The target is Phage associated protein.

Target sequence: MNIQLQGHIVGVKKINGQIEGKSFDYCCLIVATPLDSSQGNALGSSTTEYDFGGSANFEQFRNAQFPIEANLNVEIVTTGKTQKLKVIGFQLVKKG

Starting minibinder sequence: SRRRREARRKVRELIRYLEEGDYERFLETVESIDYSELSAELQFYIDVLKQFAKFWVYGEDPKLGLSPEEAERFAIRVAFRLAREILEAL

Backbone model:
Amino acid sequence: MNIQLQGHIVGVKKINGQIEGKSFDYCCLIVATPLDSSQGNALGSSTTEYDFGGSANFEQFRNAQFPIEANLNVEIVTTGKTQKLKVIGFQLVKKG
Amino acid sequence: SRRRREARRKVRELIRYLEEGDYERFLETVESIDYSELSAELQFYIDVLKQFAKFWVYGEDPKLGLSPEEAERFAIRVAFRLAREILEAL
């Protein structure tokens, strides 16, 4: 299932290394979204890590200024009792 | 420090869950570790353990160029090794 999510990319991590000659090559976005404040019981944002392909995807953020406001295309995969969240694309929202 | 002691306790639990084959609890436990202040090497090891957990629980391909059976054997053996190395470093 694909959804659109507006949020702030507050960080990016990459995993790129080897163990016993096998390569581990991943990128994750750390995205802050507002907490539900409509009931008066929460303020601020929550963060979630989203899979974002291989570690090469990190390079586009090397000189970025965080936070980055973005509209994220998120794929949701349900596997029994949990959901996996994957960013399959995003569009920048400039002006923050 | 308290953060290191808590991480150490959770890594011991990871080893126990590996021995039991309880990959769902392994995933829950490894995702709960606060490792932001650990060395870059240990952070990498924990990130790899997270990928193995996703492989076991969700079937996410770890992209190792191995058959599924080979990948499972590799992941189990290496997870034991990495967990023990993390404990020794903590």

All structures and effects on binding described here come from computational prediction, not from laboratory measurement.

## Candidate 1: K54L and L64R

The binder bearing K54L and L64R is predicted to engage the target less tightly than the starting design does. Originally, K54 in binder helix 3 forms a salt bridge with target D51, and loop residue L64 rests against target F24. The variant cannot be placed reliably. Losing either the charge pair or the hydrophobic contact could be responsible.

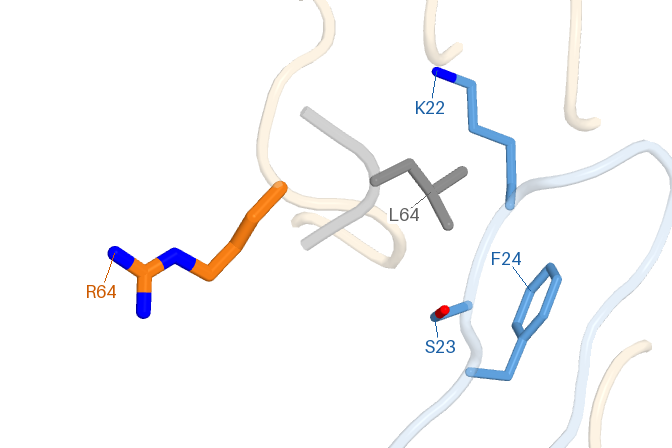
L64R overlaid on the earlier pose near target K22, S23 and F24, with the old side chain gray, the new one orange and target residues blue. These views use one predicted model apiece and draw its polar contacts as dashes; only those that persist from model to model count as bonds in the text.

## Candidate 2: V78N and L82G

Together, V78N and L82G greatly weaken predicted binding. In binder helix 4, V78 grazes target I19 and E20, while L82 packs against I19. No dependable complex emerges for the variant. Both substitutions remove hydrophobic surface, and glycine may also destabilize the helix.

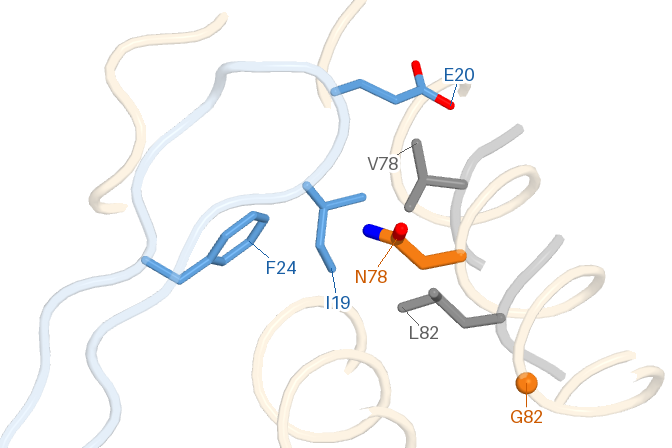
V78N and L82G overlaid on the earlier pose, beside target I19, E20 and F24.

## Candidate 3: F74D

For F74D, the computed verdict is a severely impaired binder. The F74 ring in binder helix 4 lies against target K22, whose long hydrocarbon stem offers a packing surface. Aspartate might seem a natural partner for lysine, but the variant has no well-defined binding position, suggesting that a short acid cannot replace the ring's packing.

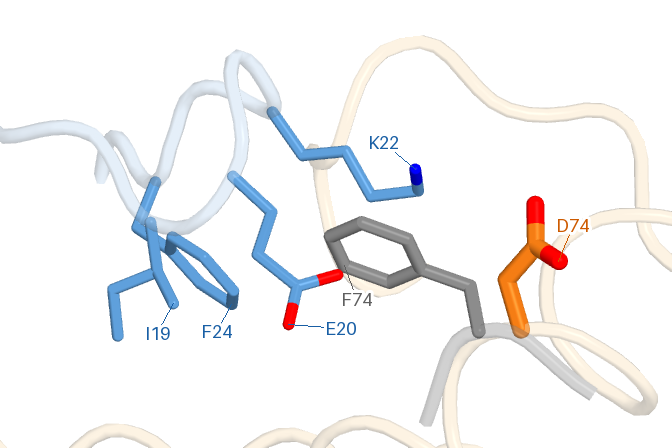
F74D with target I19, E20, K22 and F24.

## Candidate 4: V48W

The V48W variant is expected to bind far less strongly. V48, in binder helix 3, sits against target I19 and F24. With tryptophan there, the arrangement of the two proteins becomes uncertain. Both side chains are hydrophobic, so the likely problem is too little room for the bulky indole.

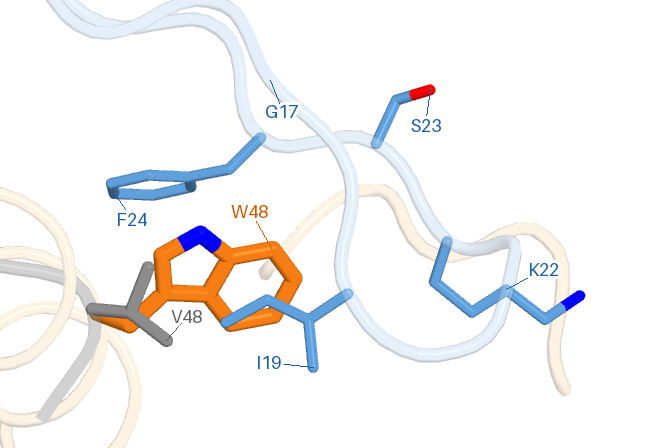
V48W with target G17, I19, K22, S23 and F24.

## Candidate 5: Y58F

With Y58F, the binder is predicted to engage the target more tightly than the starting design does. Tyrosine at this helix 3 position contacts target T79 and T82, whereas phenylalanine lies against T82, Q83 and K84. Removing the hydroxyl may let the ring settle along the target strand without burying a polar group. This becomes the best design so far, and Y58F is carried forward.

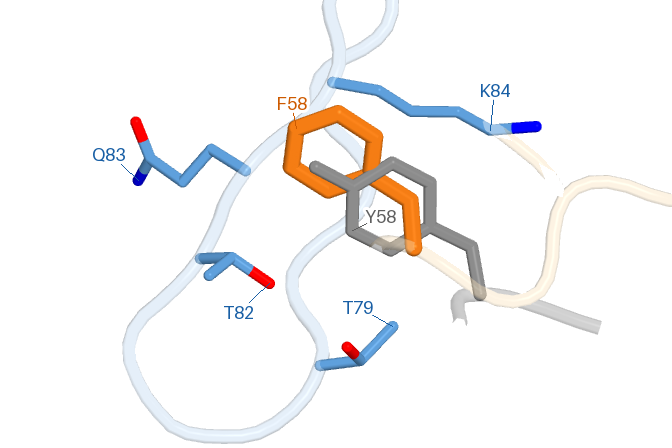
Y58F with target T79, T82, Q83 and K84.

## Candidate 6: L82E

L82E weakens modelled binding relative to the best design so far. The helix 4 leucine covers target I19, but glutamate finds no stable partner. Elsewhere, binder Y45 and F74 pick up contacts with I19 and binder L27 meets target T82, while binder Y35 loses its hydrogen bond to target K13. The gains apparently do not compensate, consistent with a preference for a hydrophobic residue at position 82.

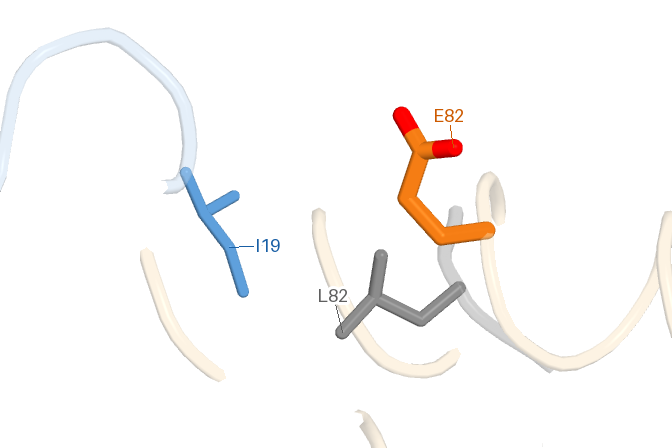
L82E beside target I19.

## Candidate 7: Q51N and F74E

The prediction for Q51N with F74E is a much poorer binder. Q51 in binder helix 3 normally leans on target Y26, and binder F74 on target K22. The new contacts cannot be assigned with confidence. Asparagine shortens the reach toward Y26, and an acid again replaces the ring at 74, so either change could contribute.

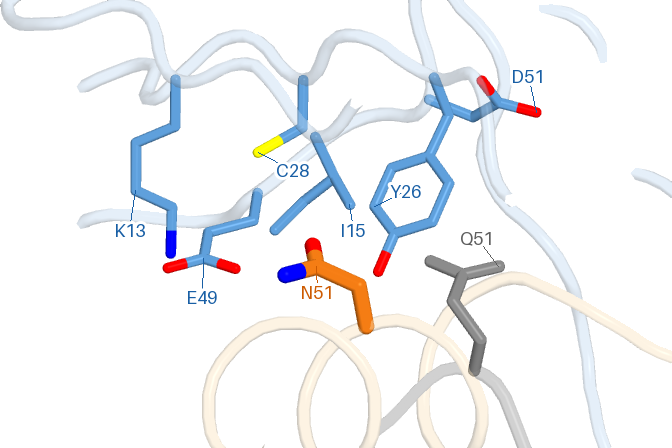
Q51N with target K13, I15, Y26, C28, E49 and D51.

## Candidate 8: D47I and F58L

The variant with D47I and F58L is expected to bind less strongly. In binder helix 3, I47 retains contact with target I15 and adds Y26, but gives up the aspartate's salt bridge to target K13. Binder Y35 also loses its hydrogen bond to K13, although binder K50 no longer sits unfavorably near that lysine. L58 only brushes target T79, where phenylalanine covered T82, Q83 and K84. Both substitutions plausibly carry a cost.

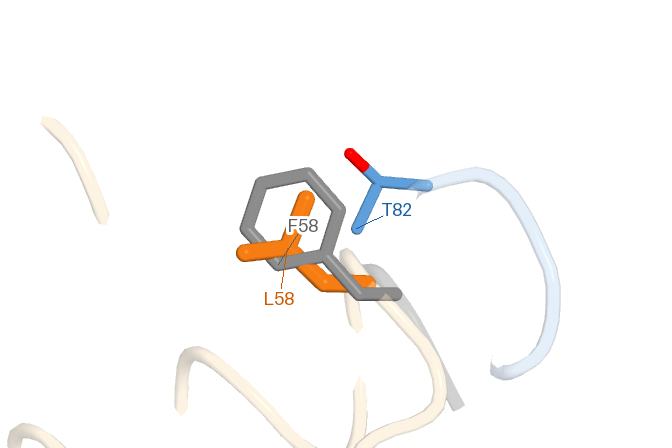
F58L near target T82, with the earlier binder overlaid on the new pose.

## Candidate 9: I15R

The binder bearing I15R engages the target more tightly in the model than the best design so far does. Neither isoleucine nor arginine at this position in binder helix 1 makes a lasting target contact. Binder L27 gains packing against target T82, so the effect may be indirect, but the contacts do not establish a cause. I15R is retained alongside Y58F.

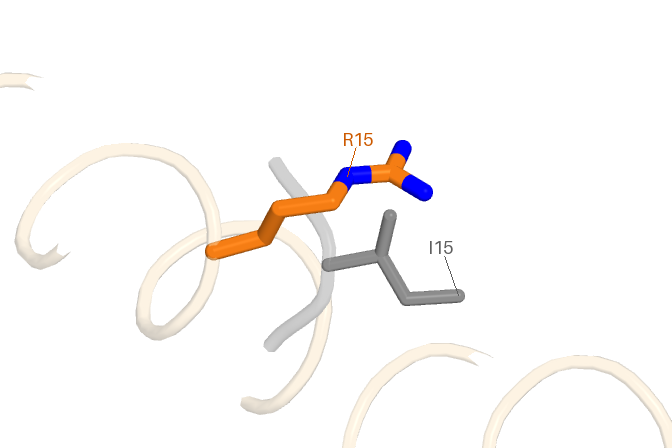
Binder substitution I15R, with no target residue close enough to be drawn.

## Candidate 10: E24F

E24F reduces predicted binding strength. In binder helix 2, glutamate only skims target T79 and T82, whereas phenylalanine packs against both. The contacts alone do not explain the decline, and added packing evidently does not guarantee a better design.

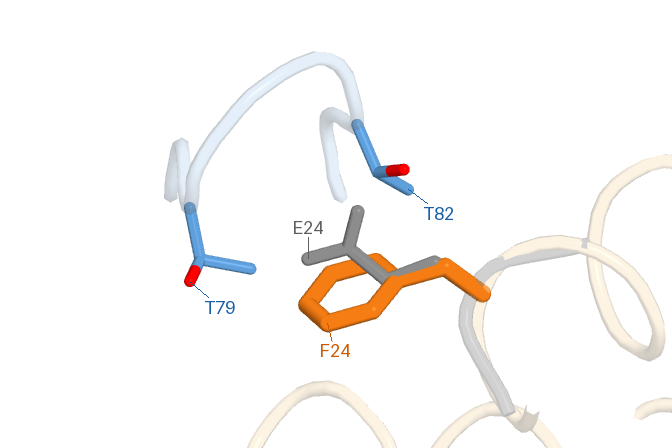
E24F with target T79 and T82.

## Candidate 11: E60Y

For E60Y, the computed verdict is a greatly impaired binder. Binder loop residue E60 forms a salt bridge with target K84 while lying near the like charge of target D51. Tyrosine removes both interactions and rests against target K84 and K86. Binder F44 gains target Q18, but binder L27 and L64 lose their packing on target T82 and K22, respectively. These losses and the broken salt bridge may outweigh the relief from repulsion.

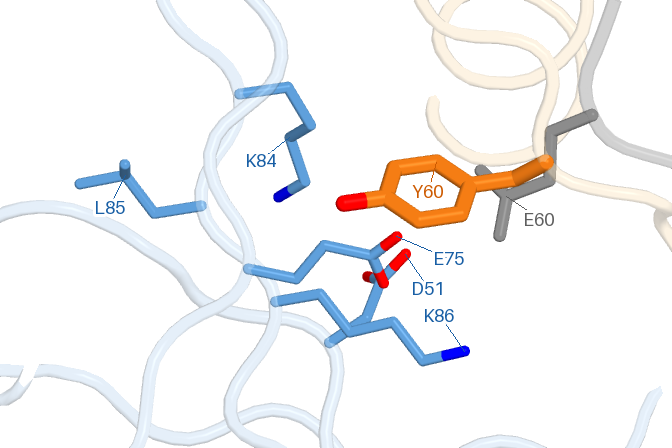
E60Y with target D51, E75, K84, L85 and K86.

## Candidate 12: F44L

The F44L variant is expected to bind much less strongly. F44 in binder helix 3 spans target I15, G17, I19 and F24, and leucine yields no reliable docking arrangement. Because G17 has no side chain, it probably leaves a shallow hollow that a flat ring fills better than a smaller, branched group.

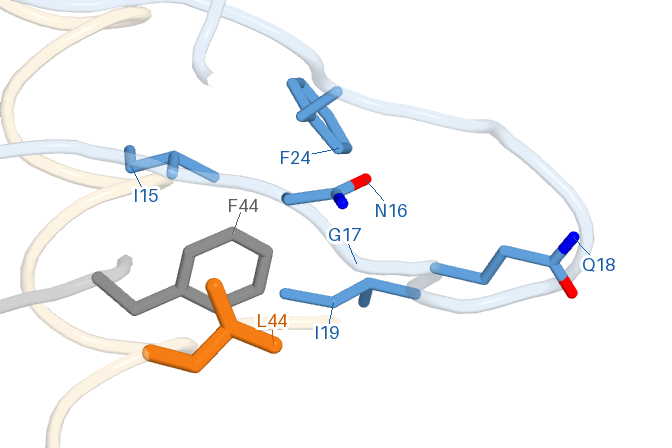
F44L with target I15, N16, G17, Q18, I19 and F24.

## Candidate 13: V78R

With V78R, the binder is predicted to hold the target far less tightly than the best design so far does. The helix 4 valine scarcely reaches target I19 and E20, while arginine packs against both and forms a salt bridge with E20. These apparently favorable contacts do not account for the result. One possibility is that a compact, nonpolar residue here supports the binder's own packing.

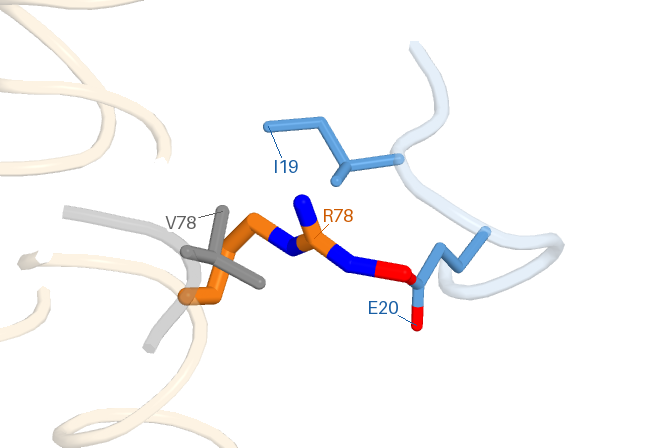
V78R with target I19 and E20.

## Candidate 14: F58N

F58N sharply weakens modelled binding. In the best design so far, binder F58 covers target V77, T79, T82, Q83 and K84. Asparagine keeps contact with K84 and makes a backbone hydrogen bond with T79 and another hydrogen bond with T82. Binder F74 gains target F24, while binder L27 loses T82. The polar bonds seem a poor exchange for broad aromatic packing.

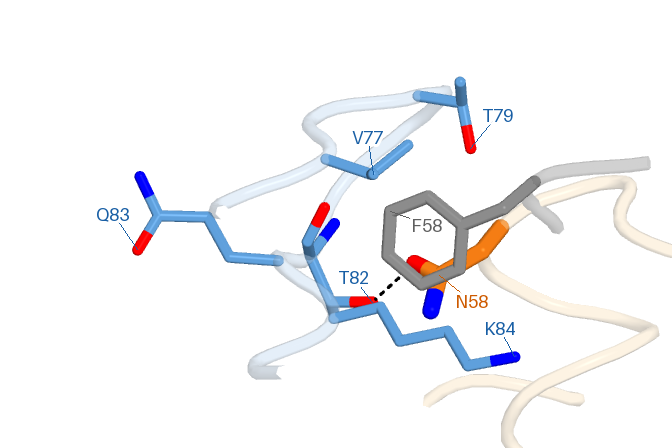
F58N with target V77, T79, T82, Q83 and K84.

## Candidate 15: Q51M and F58W

Combining Q51M and F58W gives a much poorer binder in the prediction. Binder M51 extends beyond the glutamine's partner, target Y26, to reach I15 and F24, while binder F44 loses contact with F24. W58 retains target T79, T82 and K84 and hydrogen bonds to T82, but gives up V77 and Q83. Methionine may displace F44, or tryptophan may fit poorly; the pair does not distinguish these explanations.

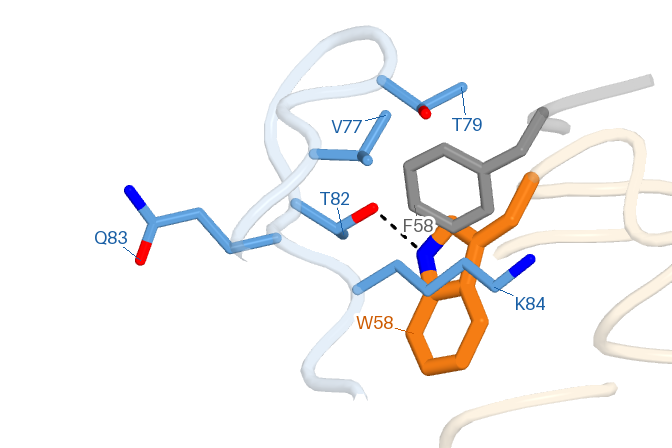
F58W with target V77, T79, T82, Q83 and K84.

## Candidate 16: Q51D and R77I

The variant with Q51D and R77I is expected to bind far less strongly. Beforehand, binder Q51 contacts target Y26, and R77 in binder helix 4 pairs with target E20. The variant's placement is uncertain, but isoleucine cannot form that salt bridge, and the new aspartate might be repelled by target E49 and D51.

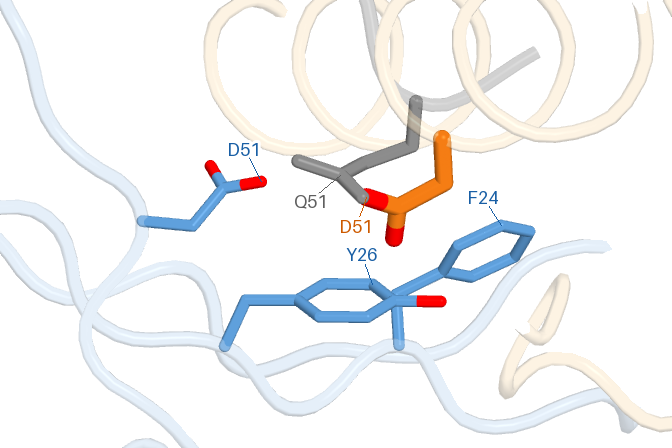
Binder Q51D overlaid on the earlier pose, near target F24, Y26 and D51.

## Candidate 17: F44A

The binder bearing F44A is predicted to engage the target much less tightly than the best design so far does. A methyl group replaces the ring that covers target I15, G17, I19 and F24, and no trustworthy complex results. Together with F44L, this suggests that the patch needs a large, flat side chain.

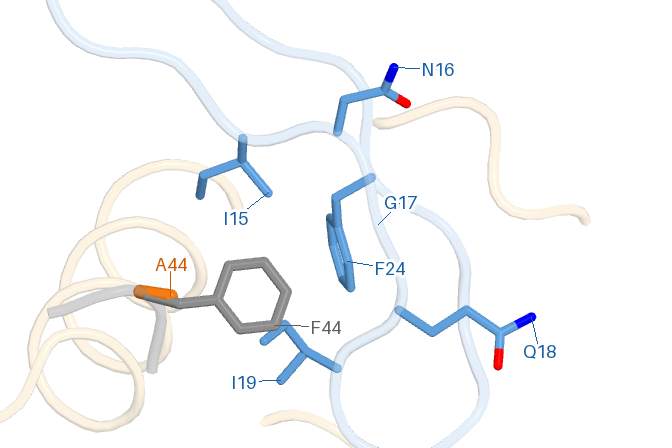
F44A with target I15, N16, G17, Q18, I19 and F24.

## Candidate 18: E24W and E60N

E24W and E60N together greatly weaken computed binding. Binder E24 lightly touches target T79 and T82, but tryptophan makes no consistent contact. Binder N60 only grazes target K84, losing the glutamate's salt bridge. Binder L27 also parts from target T82, and binder F58 from target T79. The lost charge pair recalls E60Y, although the two substitutions' effects cannot be separated.

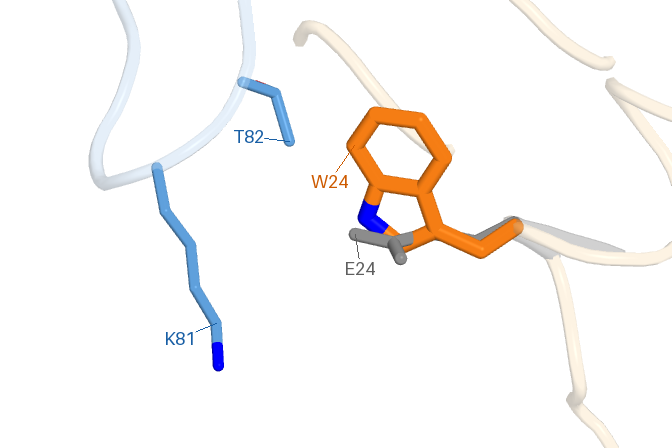
E24W near target K81 and T82, with the earlier binder overlaid on the new pose.

## Candidate 19: L27H and P62L

For L27H with P62L, the predicted verdict is an improved binder. In binder helix 2, histidine preserves the leucine's packing against target T82 and adds a hydrogen bond, suiting threonine's partly polar character. In the binder loop, P62 makes a backbone hydrogen bond to target Y26, whereas L62 has only a glancing contact. The new bond to T82 may help, but neither substitution is tested alone. Both are kept.

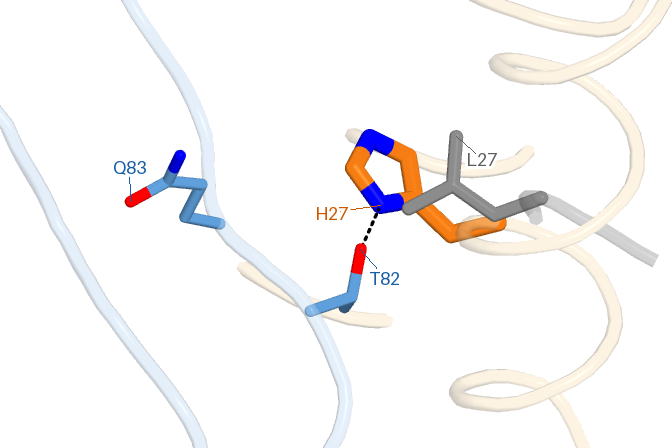
L27H with target T82 and Q83.

## The resulting design

Candidate 19 is the best design overall. It carries I15R, L27H, Y58F and P62L, has a confidently modelled interface, and is predicted to bind far better than the starting design.

Final sequence: SRRRREARRKVRELRRYLEEGDYERFHETVESIDYSELSAELQFYIDVLKQFAKFWVFGEDLKLGLSPEEAERFAIRVAFRLAREILEAL

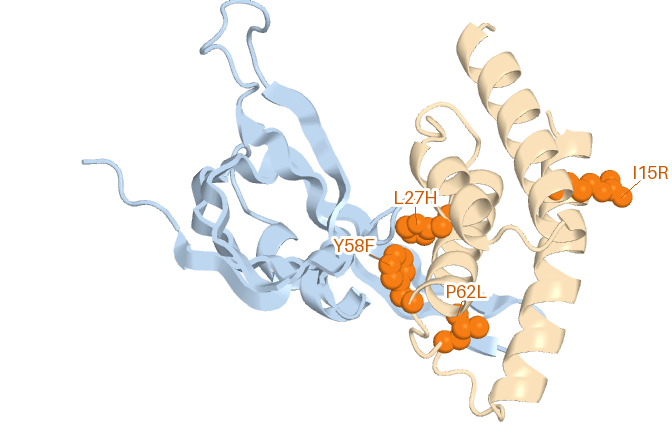
The final complex, with the target pale blue, the binder pale orange and the side chains changed from the start shown as orange spheres.

## What the target wants from a binder

The predictions favor a closely fitted hydrophobic center on binder helix 3, with phenylalanine at 44 over target I15, G17, I19 and F24, and a compact valine at 48 against I19 and F24. At binder position 58, phenylalanine suits the surface formed by target V77, T79, T82, Q83 and K84 better than tyrosine or asparagine does. Leucine and tryptophan there appear only in unfavorable pairs. On helix 4, the favored choices are a ring at 74 against target K22, a small nonpolar residue at 78, and leucine at 82 against target I19.

Around this center, the preferred design keeps complementary polar groups: binder Y35 and D47 with target K13, binder K50 and K54 with target E49 and D51, respectively, and binder R77 and R81 with target E20. Binder H27 meets target T82, and binder Q51 rests on target Y26. None of these contributions is isolated by a single substitution. Glutamate is favored over tyrosine at binder position 60, although its salt bridge to target K84 is absent from the final model, and arginine is favored at binder position 15 without a direct contact.

The predictions argue against shrinking F44, crowding position 48, placing acids at 74 or 82, and introducing larger residues at 24, 60 or 78 merely to add contacts.